Researcher: The target is the UPF0301 protein J2S42_003360 from Actinomycetota, possibly just one domain of it: MESMTGRLLVATPSLKDPNFDRTVVLLVAHETGGALGVVLNRATEVPVAEVLGKWGSLAGDPAVLFEGGPVAPESAICLARTRPSVKRPSGFHPVSGGVGTVDLSADPESLGDNLAGLRVFAGYSGWSPGQLEEEISAGSWFVFDALPGDAFVSRPDDLWAMVLKRQGGIMAAVAHFPADPTLN

The starting design is a 70-residue minibinder: RRRKLRKSEPELVDRERLAELLRSGARVTLQFFDADGELVEIDFDPGDEIDPEIEAILDSYVVAAVIRLN

Here is the predicted structure of the unmutated complex.
Amino acid sequence: MESMTGRLLVATPSLKDPNFDRTVVLLVAHETGGALGVVLNRATEVPVAEVLGKWGSLAGDPAVLFEGGPVAPESAICLARTRPSVKRPSGFHPVSGGVGTVDLSADPESLGDNLAGLRVFAGYSGWSPGQLEEEISAGSWFVFDALPGDAFVSRPDDLWAMVLKRQGGIMAAVAHFPADPTLN
Amino acid sequence: RRRKLRKSEPELVDRERLAELLRSGARVTLQFFDADGELVEIDFDPGDEIDPEIEAILDSYVVAAVIRLN
């Protein structure tokens, strides 16, 4: 089994779970022992500055808290991207392609010059051993390479369709599949 | 609806990192999904030991730890 750490899970139209329908998930870890991921495209109306103070000035537009998944919803994962020519800051833990997690215990003022983007997610998504592979095999998820900007998009409602469209072919046609209003 | 957010972050942990957190005085909840797909949470307080069953979990699963704030 090849690790899919750093890749995207894109919910297929057949996925009806309200926690994940029409989501794009960045896999932070994928190992034989399971997986952990962050939903990228479910913004809230809560400004990062109101809950995390100085971190708000580092958060990209929209500078709001995102819902990363149903596990530990009162805890946060902070994703960031590094600048290509800058040394990796202390408290940054790489995932893939210059994107990684940042310790919230770090001083945000010390990080600002080293980061090209930052976003704060409440909660995360988890899979038991073998569970993600079964869901992919059952047609619940497409798996695609991530671009570094995917976790920091300014228009989260467009991300699902954007990722599908950039694949071309049949996947671009899937991008026109209408959302299921009964899942809202 | 306003979300309450604790300034605690889930982090992936192994035995050495869990031991370090407990020695520092942290109160920790481990989180992982078991073979049946169920979320398992195990609380640790300072002074608790990492017994062989916990070591096996840390070796077998993707485990996140969240520091509990009092």

How does it sit on the target?

Modeller: It has no reliable placement, so no contacts can be assigned to it. All the structures and binding effects here are computed estimates, unchecked by experiment.

Researcher: What do K4Y, in the binder's opening loop, and E9K, in its first strand, do together?

Modeller: Predicted affinity is about unchanged. The loop trades a positive charge for an aromatic ring and the strand has a charge reversed, but the binder's position stays uncertain. The starting design remains the best design so far.

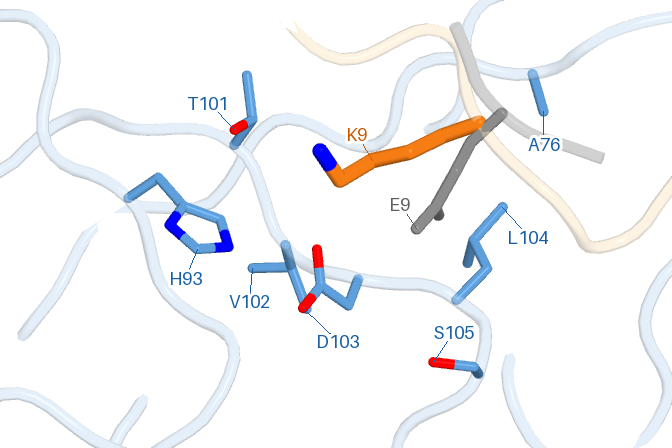
E9K, with the old side chain in gray, the new one in orange and target residues, including Ala76, Asp103 and Leu104, in blue. Throughout, dashed lines are the polar contacts of just the one model drawn; the text follows the consensus of the predictions, so the two can differ.

Researcher: And S60Q, in the second helix?

Modeller: This candidate is predicted to bind much like the start and is set aside. A longer polar side chain still leaves the pose unresolved.

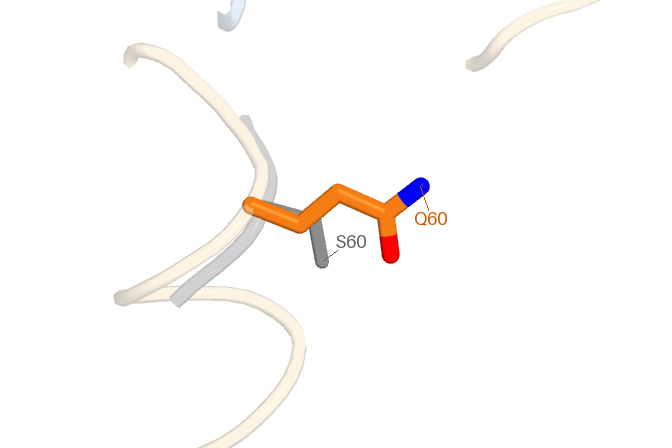
S60Q, with no target residue near enough to be drawn.

Researcher: What about F33N, in the second strand?

Modeller: Predicted affinity falls, so Phe33 stays. Neither version docks reliably, so contacts cannot explain it. Asparagine offers less nonpolar surface and generally suits strands less well, and either could matter.

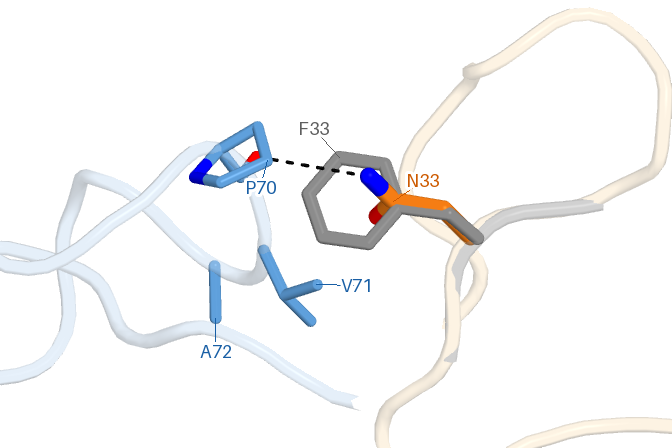
F33N near target Pro70, Val71 and Ala72, with the old binder laid onto the new pose.

Researcher: How does E11L, in the first strand, fare?

Modeller: It is predicted to bind better and becomes the best design so far. The binder now has a defined pose, although Leu11 makes no consistent contact with the target. The benefit may be indirect, perhaps from removing a charge near a nonpolar part of the target.

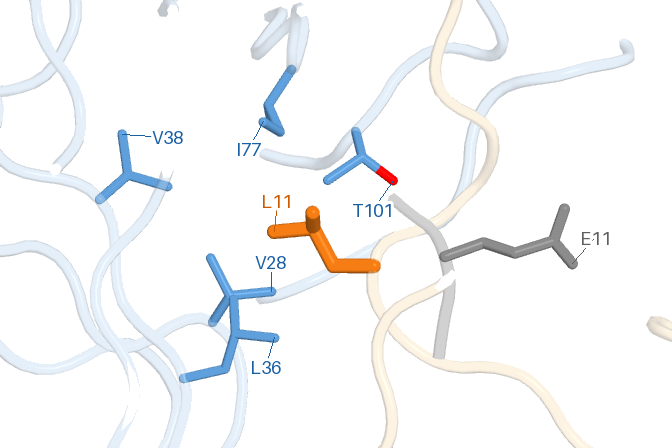
E11L with target Val28, Leu36, Val38, Ile77 and Thr101.

Researcher: With Leu11 in place, what does the loop replacement A35D do?

Modeller: It makes little difference to predicted affinity and is not kept. Alanine and aspartate both just graze target Pro129, which offers no partner for a charge. Elsewhere, binder Glu9 picks up contact with target Leu104.

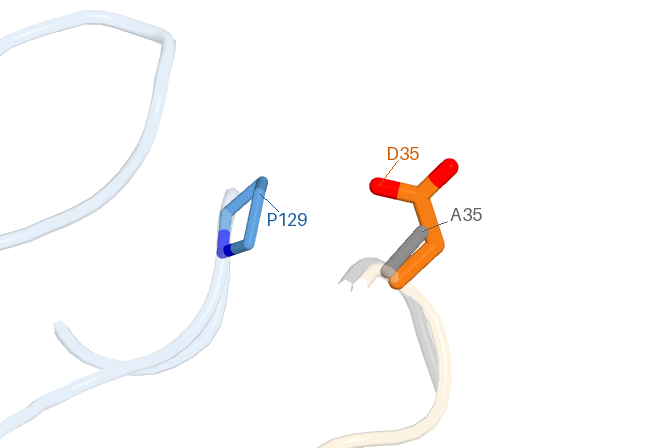
A35D beside target Pro129.

Researcher: Suppose S8R in the first strand comes with V62I in a loop.

Modeller: The pair is predicted to bind worse and is dropped. Ser8 only brushes target Ala76, whereas Arg8 rests against target Ser75 and makes a backbone hydrogen bond with Ala76. Ile62 keeps valine's contacts with target Glu31, Gly33, Gly34 and Ala35, including the backbone bond to Gly33. These contacts do not explain the decline, and neither replacement can be singled out.

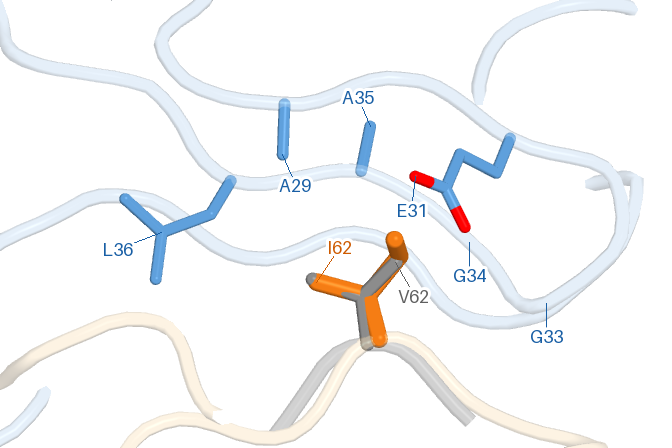
V62I with target Glu31, Gly33, Gly34 and Ala35.

Researcher: What happens with R1P at the amino terminus, plus L11A?

Modeller: Predicted affinity holds about level, and neither is adopted. Neither position consistently touches the target, before or after. That alanine is tolerated suggests the earlier gain at position 11 owes more to losing glutamate than to leucine's size.

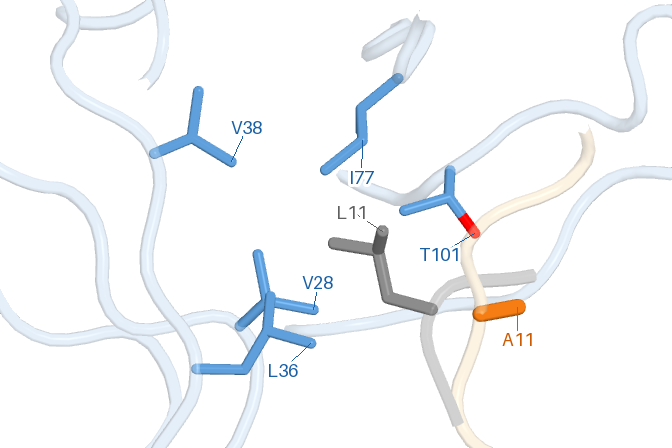
L11A with target Val28, Leu36, Val38, Ile77 and Thr101.

Researcher: And L5Q in the opening loop, with Q31V in the second strand?

Modeller: Predicted affinity falls, so both are discarded. Leu5 nestles among target Val51, Leu65, Glu74, Ser75 and Ala76, while the polar Gln5 only skims Glu74. Gln31 hydrogen-bonds to target Tyr124, which a valine side chain cannot do, and Val31 has just faint contact with that tyrosine and target Val71. The pose also shifts. The lost packing, the lost bond or both could be responsible.

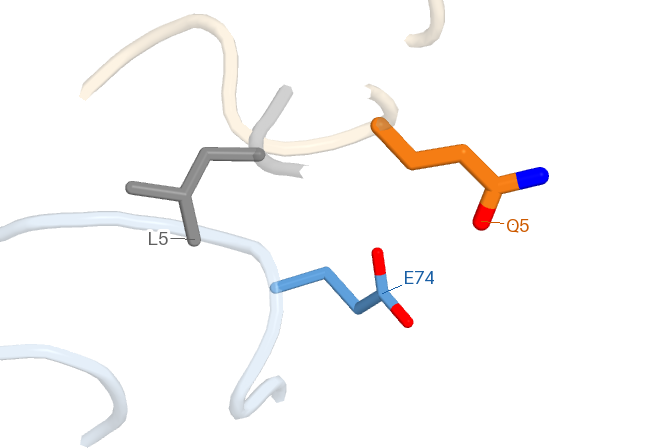
L5Q near target Glu74, with the old binder laid onto the new pose.

Researcher: What does P10M do in the first strand?

Modeller: This candidate is predicted to bind far better and is now the best design so far. Pro10 has no lasting contact, but Met10 lies against target Leu36, Ile77 and Tyr124 and forms a backbone hydrogen bond with target Ala76. Proline lacks the amide hydrogen used in strand pairing, so methionine plausibly helps twice, with a backbone able to pair and a flexible side chain that reaches a hydrophobic patch.

Nearby contacts rearrange too. Binder Glu9 moves from target Asp103 to Leu104, binder Leu11 meets Asp103, and binder Leu69 meets Leu104. Binder Val62 loses its packing against target Gly33 but keeps the backbone bond.

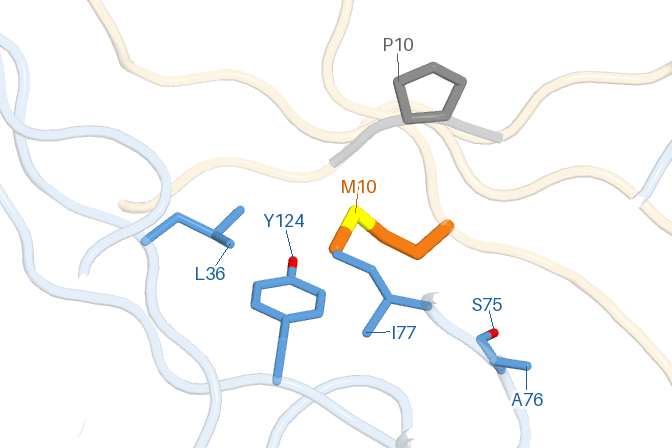
P10M with target Leu36, Ala76, Ile77 and Tyr124, with the old binder laid onto the new pose.

Researcher: What about L12F, in the loop after that strand?

Modeller: It is predicted to bind worse, so this candidate is left behind. Leu12 touches target Val28, Ala29 and Leu36, and Phe12 exchanges Ala29 for Thr101. Binder Met10 loses target Leu36 and binder Leu11 loses target Asp103, although binder Val62 gains packing on target Gly33 and Leu36. In this arrangement, the larger ring may disturb its neighbours' fit.

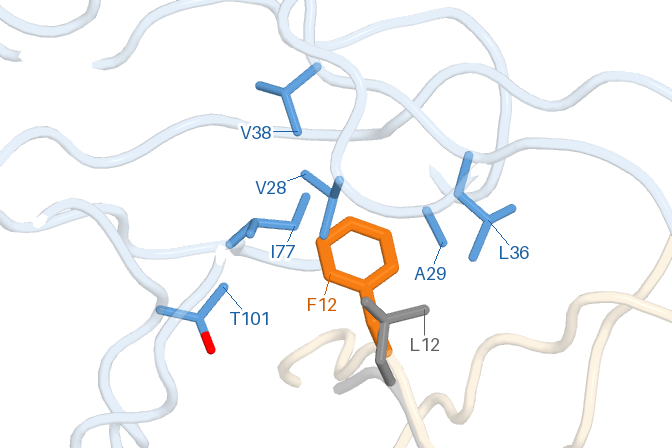
L12F with target Val28, Ala29, Leu36 and Thr101.

Researcher: How do M10Q and V62R fare together?

Modeller: Predicted affinity falls sharply, and neither is kept. The binder can no longer be placed with confidence, whereas before, Met10 covers the hydrophobic patch and Val62 sits against target Glu31, Gly34 and Ala35. Glutamine may be too polar for the first site, or arginine too bulky for the second, but their effects cannot be separated.

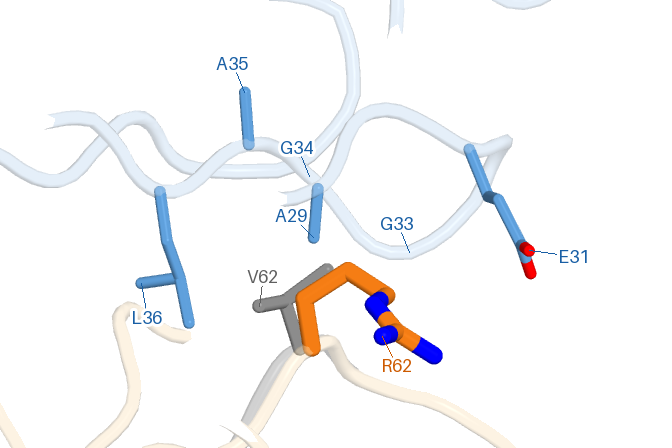
V62R with target Glu31, Gly33, Gly34 and Ala35.

Researcher: What comes of combining E9V with L12F?

Modeller: Predicted affinity rises, and both replacements enter the best design so far. Glu9 touches target Leu104 and hydrogen-bonds to its backbone. Val9 instead packs against target Ile77 and Tyr124 and bonds backbone to backbone with target Ala76. Position 12 moves from target Val28, Ala29 and Leu36 to Ala29 and Glu31.

The strand appears to slip by one residue. Binder Ser8 gives up its hydrogen bonds to target Ser75 and Ala76, while binder Lys7 gains contact with Ser75 and a backbone bond to Ala76. Binder Leu5 also gains packing on Ala76, and Met10 leaves the hydrophobic patch for target Asp103. Valine, being nonpolar and well suited to strands, may favor this alignment. Since L12F alone lowers predicted affinity, the gain seems to need E9V, but whether Phe12 helps alongside it is unknown.

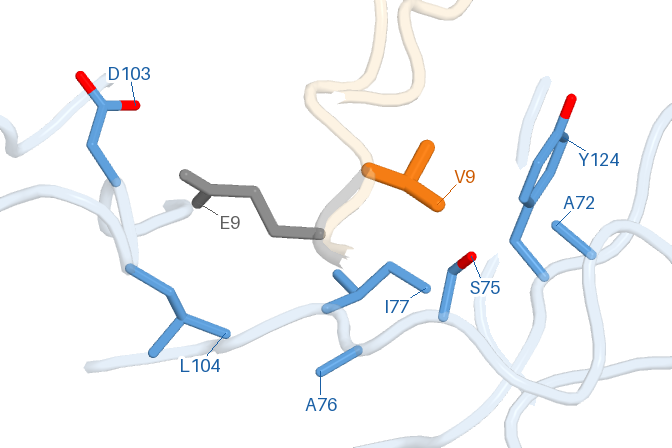
E9V with target Ala76, Ile77, Leu104 and Tyr124.

Researcher: On that design, what does M10R do?

Modeller: It is predicted to bind about equally well, so Met10 stays. Both side chains touch target Asp103, and arginine adds a salt bridge to it and a hydrogen bond to target Ser105. The cost of stripping water from these polar groups may offset the new bonds. With position 10 now facing a polar surface, a charge there seems tolerable.

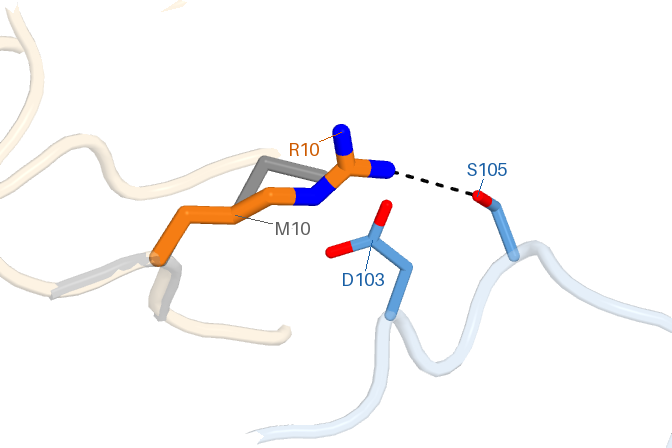
M10R with target Asp103 and Ser105.

Researcher: And K7A, in the same strand?

Modeller: Predicted affinity hardly moves, and Lys7 is retained. Alanine preserves both the contact with target Ser75 and the backbone bond to Ala76, suggesting that lysine's long side chain is dispensable. Binder Arg3 gains target Leu65, and binder Arg6 gains a backbone bond and salt bridge with target Glu74, while binder Leu69 loses target Leu104.

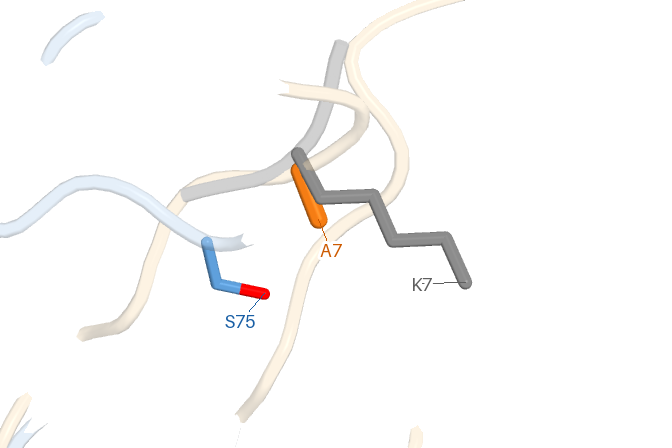
K7A beside target Ser75.

Researcher: What is the effect of R2L, in the opening loop?

Modeller: Binding is predicted to be much the same, and the replacement is not carried forward. Arg2 leans on target Val46, while Leu2 finds no regular partner, so that contact probably contributes little.

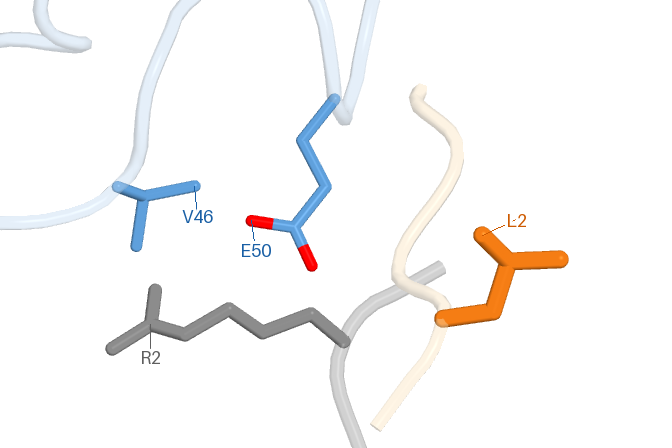
R2L with target Val46 and Glu50.

Researcher: How about L39F in the third strand with A64S in the fourth?

Modeller: The pair leaves predicted affinity roughly where it is, and neither is taken up. Phe39 meets target Val71 as leucine does, and Ser64 meets target Tyr124 as alanine does. At least in combination, these sites seem to accept a larger and a more polar side chain, respectively.

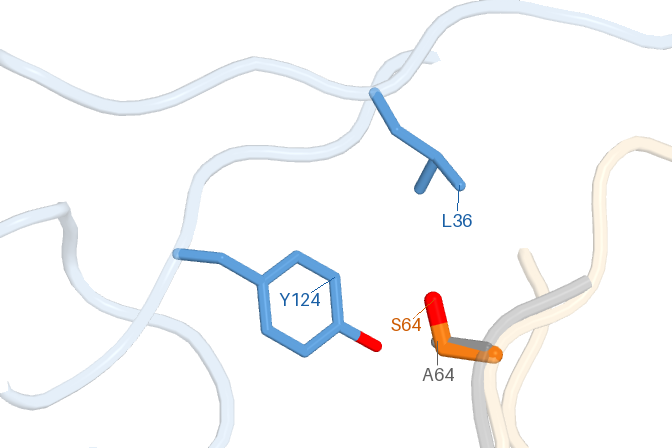
A64S with target Leu36 and Tyr124.

Researcher: Which design is best overall?

Modeller: The one carrying E9V, P10M, E11L and L12F. It has a confidently modelled interface and is predicted to bind far better than the start: RRRKLRKSVMLFVDRERLAELLRSGARVTLQFFDADGELVEIDFDPGDEIDPEIEAILDSYVVAAVIRLN

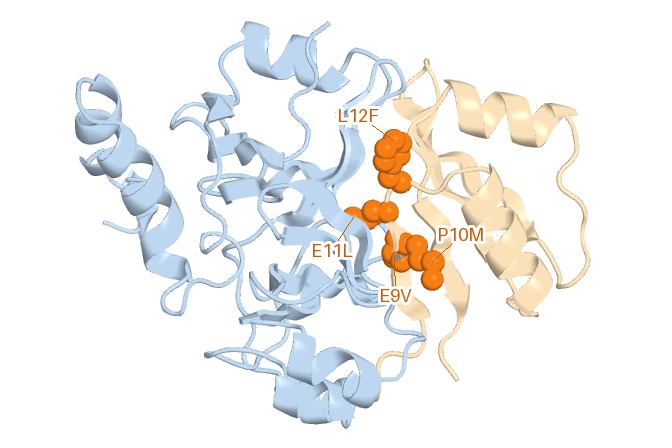
The whole final complex, with the target in pale blue, the binder in pale orange and the side chains that differ from the start as orange spheres.

Researcher: So what does this target want from a binder?

Modeller: The predictions favor a strand that pairs its backbone with target Ala76 and lays nonpolar side chains on the adjoining hydrophobic patch. Here binder Lys7 and Val9 supply the pairing. Val9 covers target Ile77 and Tyr124, and binder Leu11 now covers target Val28, Leu36 and Tyr124. In this alignment, position 7 accepts alanine and position 10 accepts arginine.

Around the strand, they favor keeping an aliphatic Leu5 against target Val51, Leu52 and Leu65, a hydrogen-bonding Gln31 at target Tyr124, and a compact Val62 by target Gly33 and Gly34, though the evidence for all three comes from paired replacements. Binder Phe33, which ends up against target Val71, Gly126 and Ser128, is preferred to asparagine, judging from the starting design.

They argue against proline in the pairing strand and against charged or polar side chains facing the hydrophobic patch. Extra salt bridges at the edges bring no clear predicted gain, and a bulky ring at position 12 appears acceptable only with the shifted strand that accompanies Val9.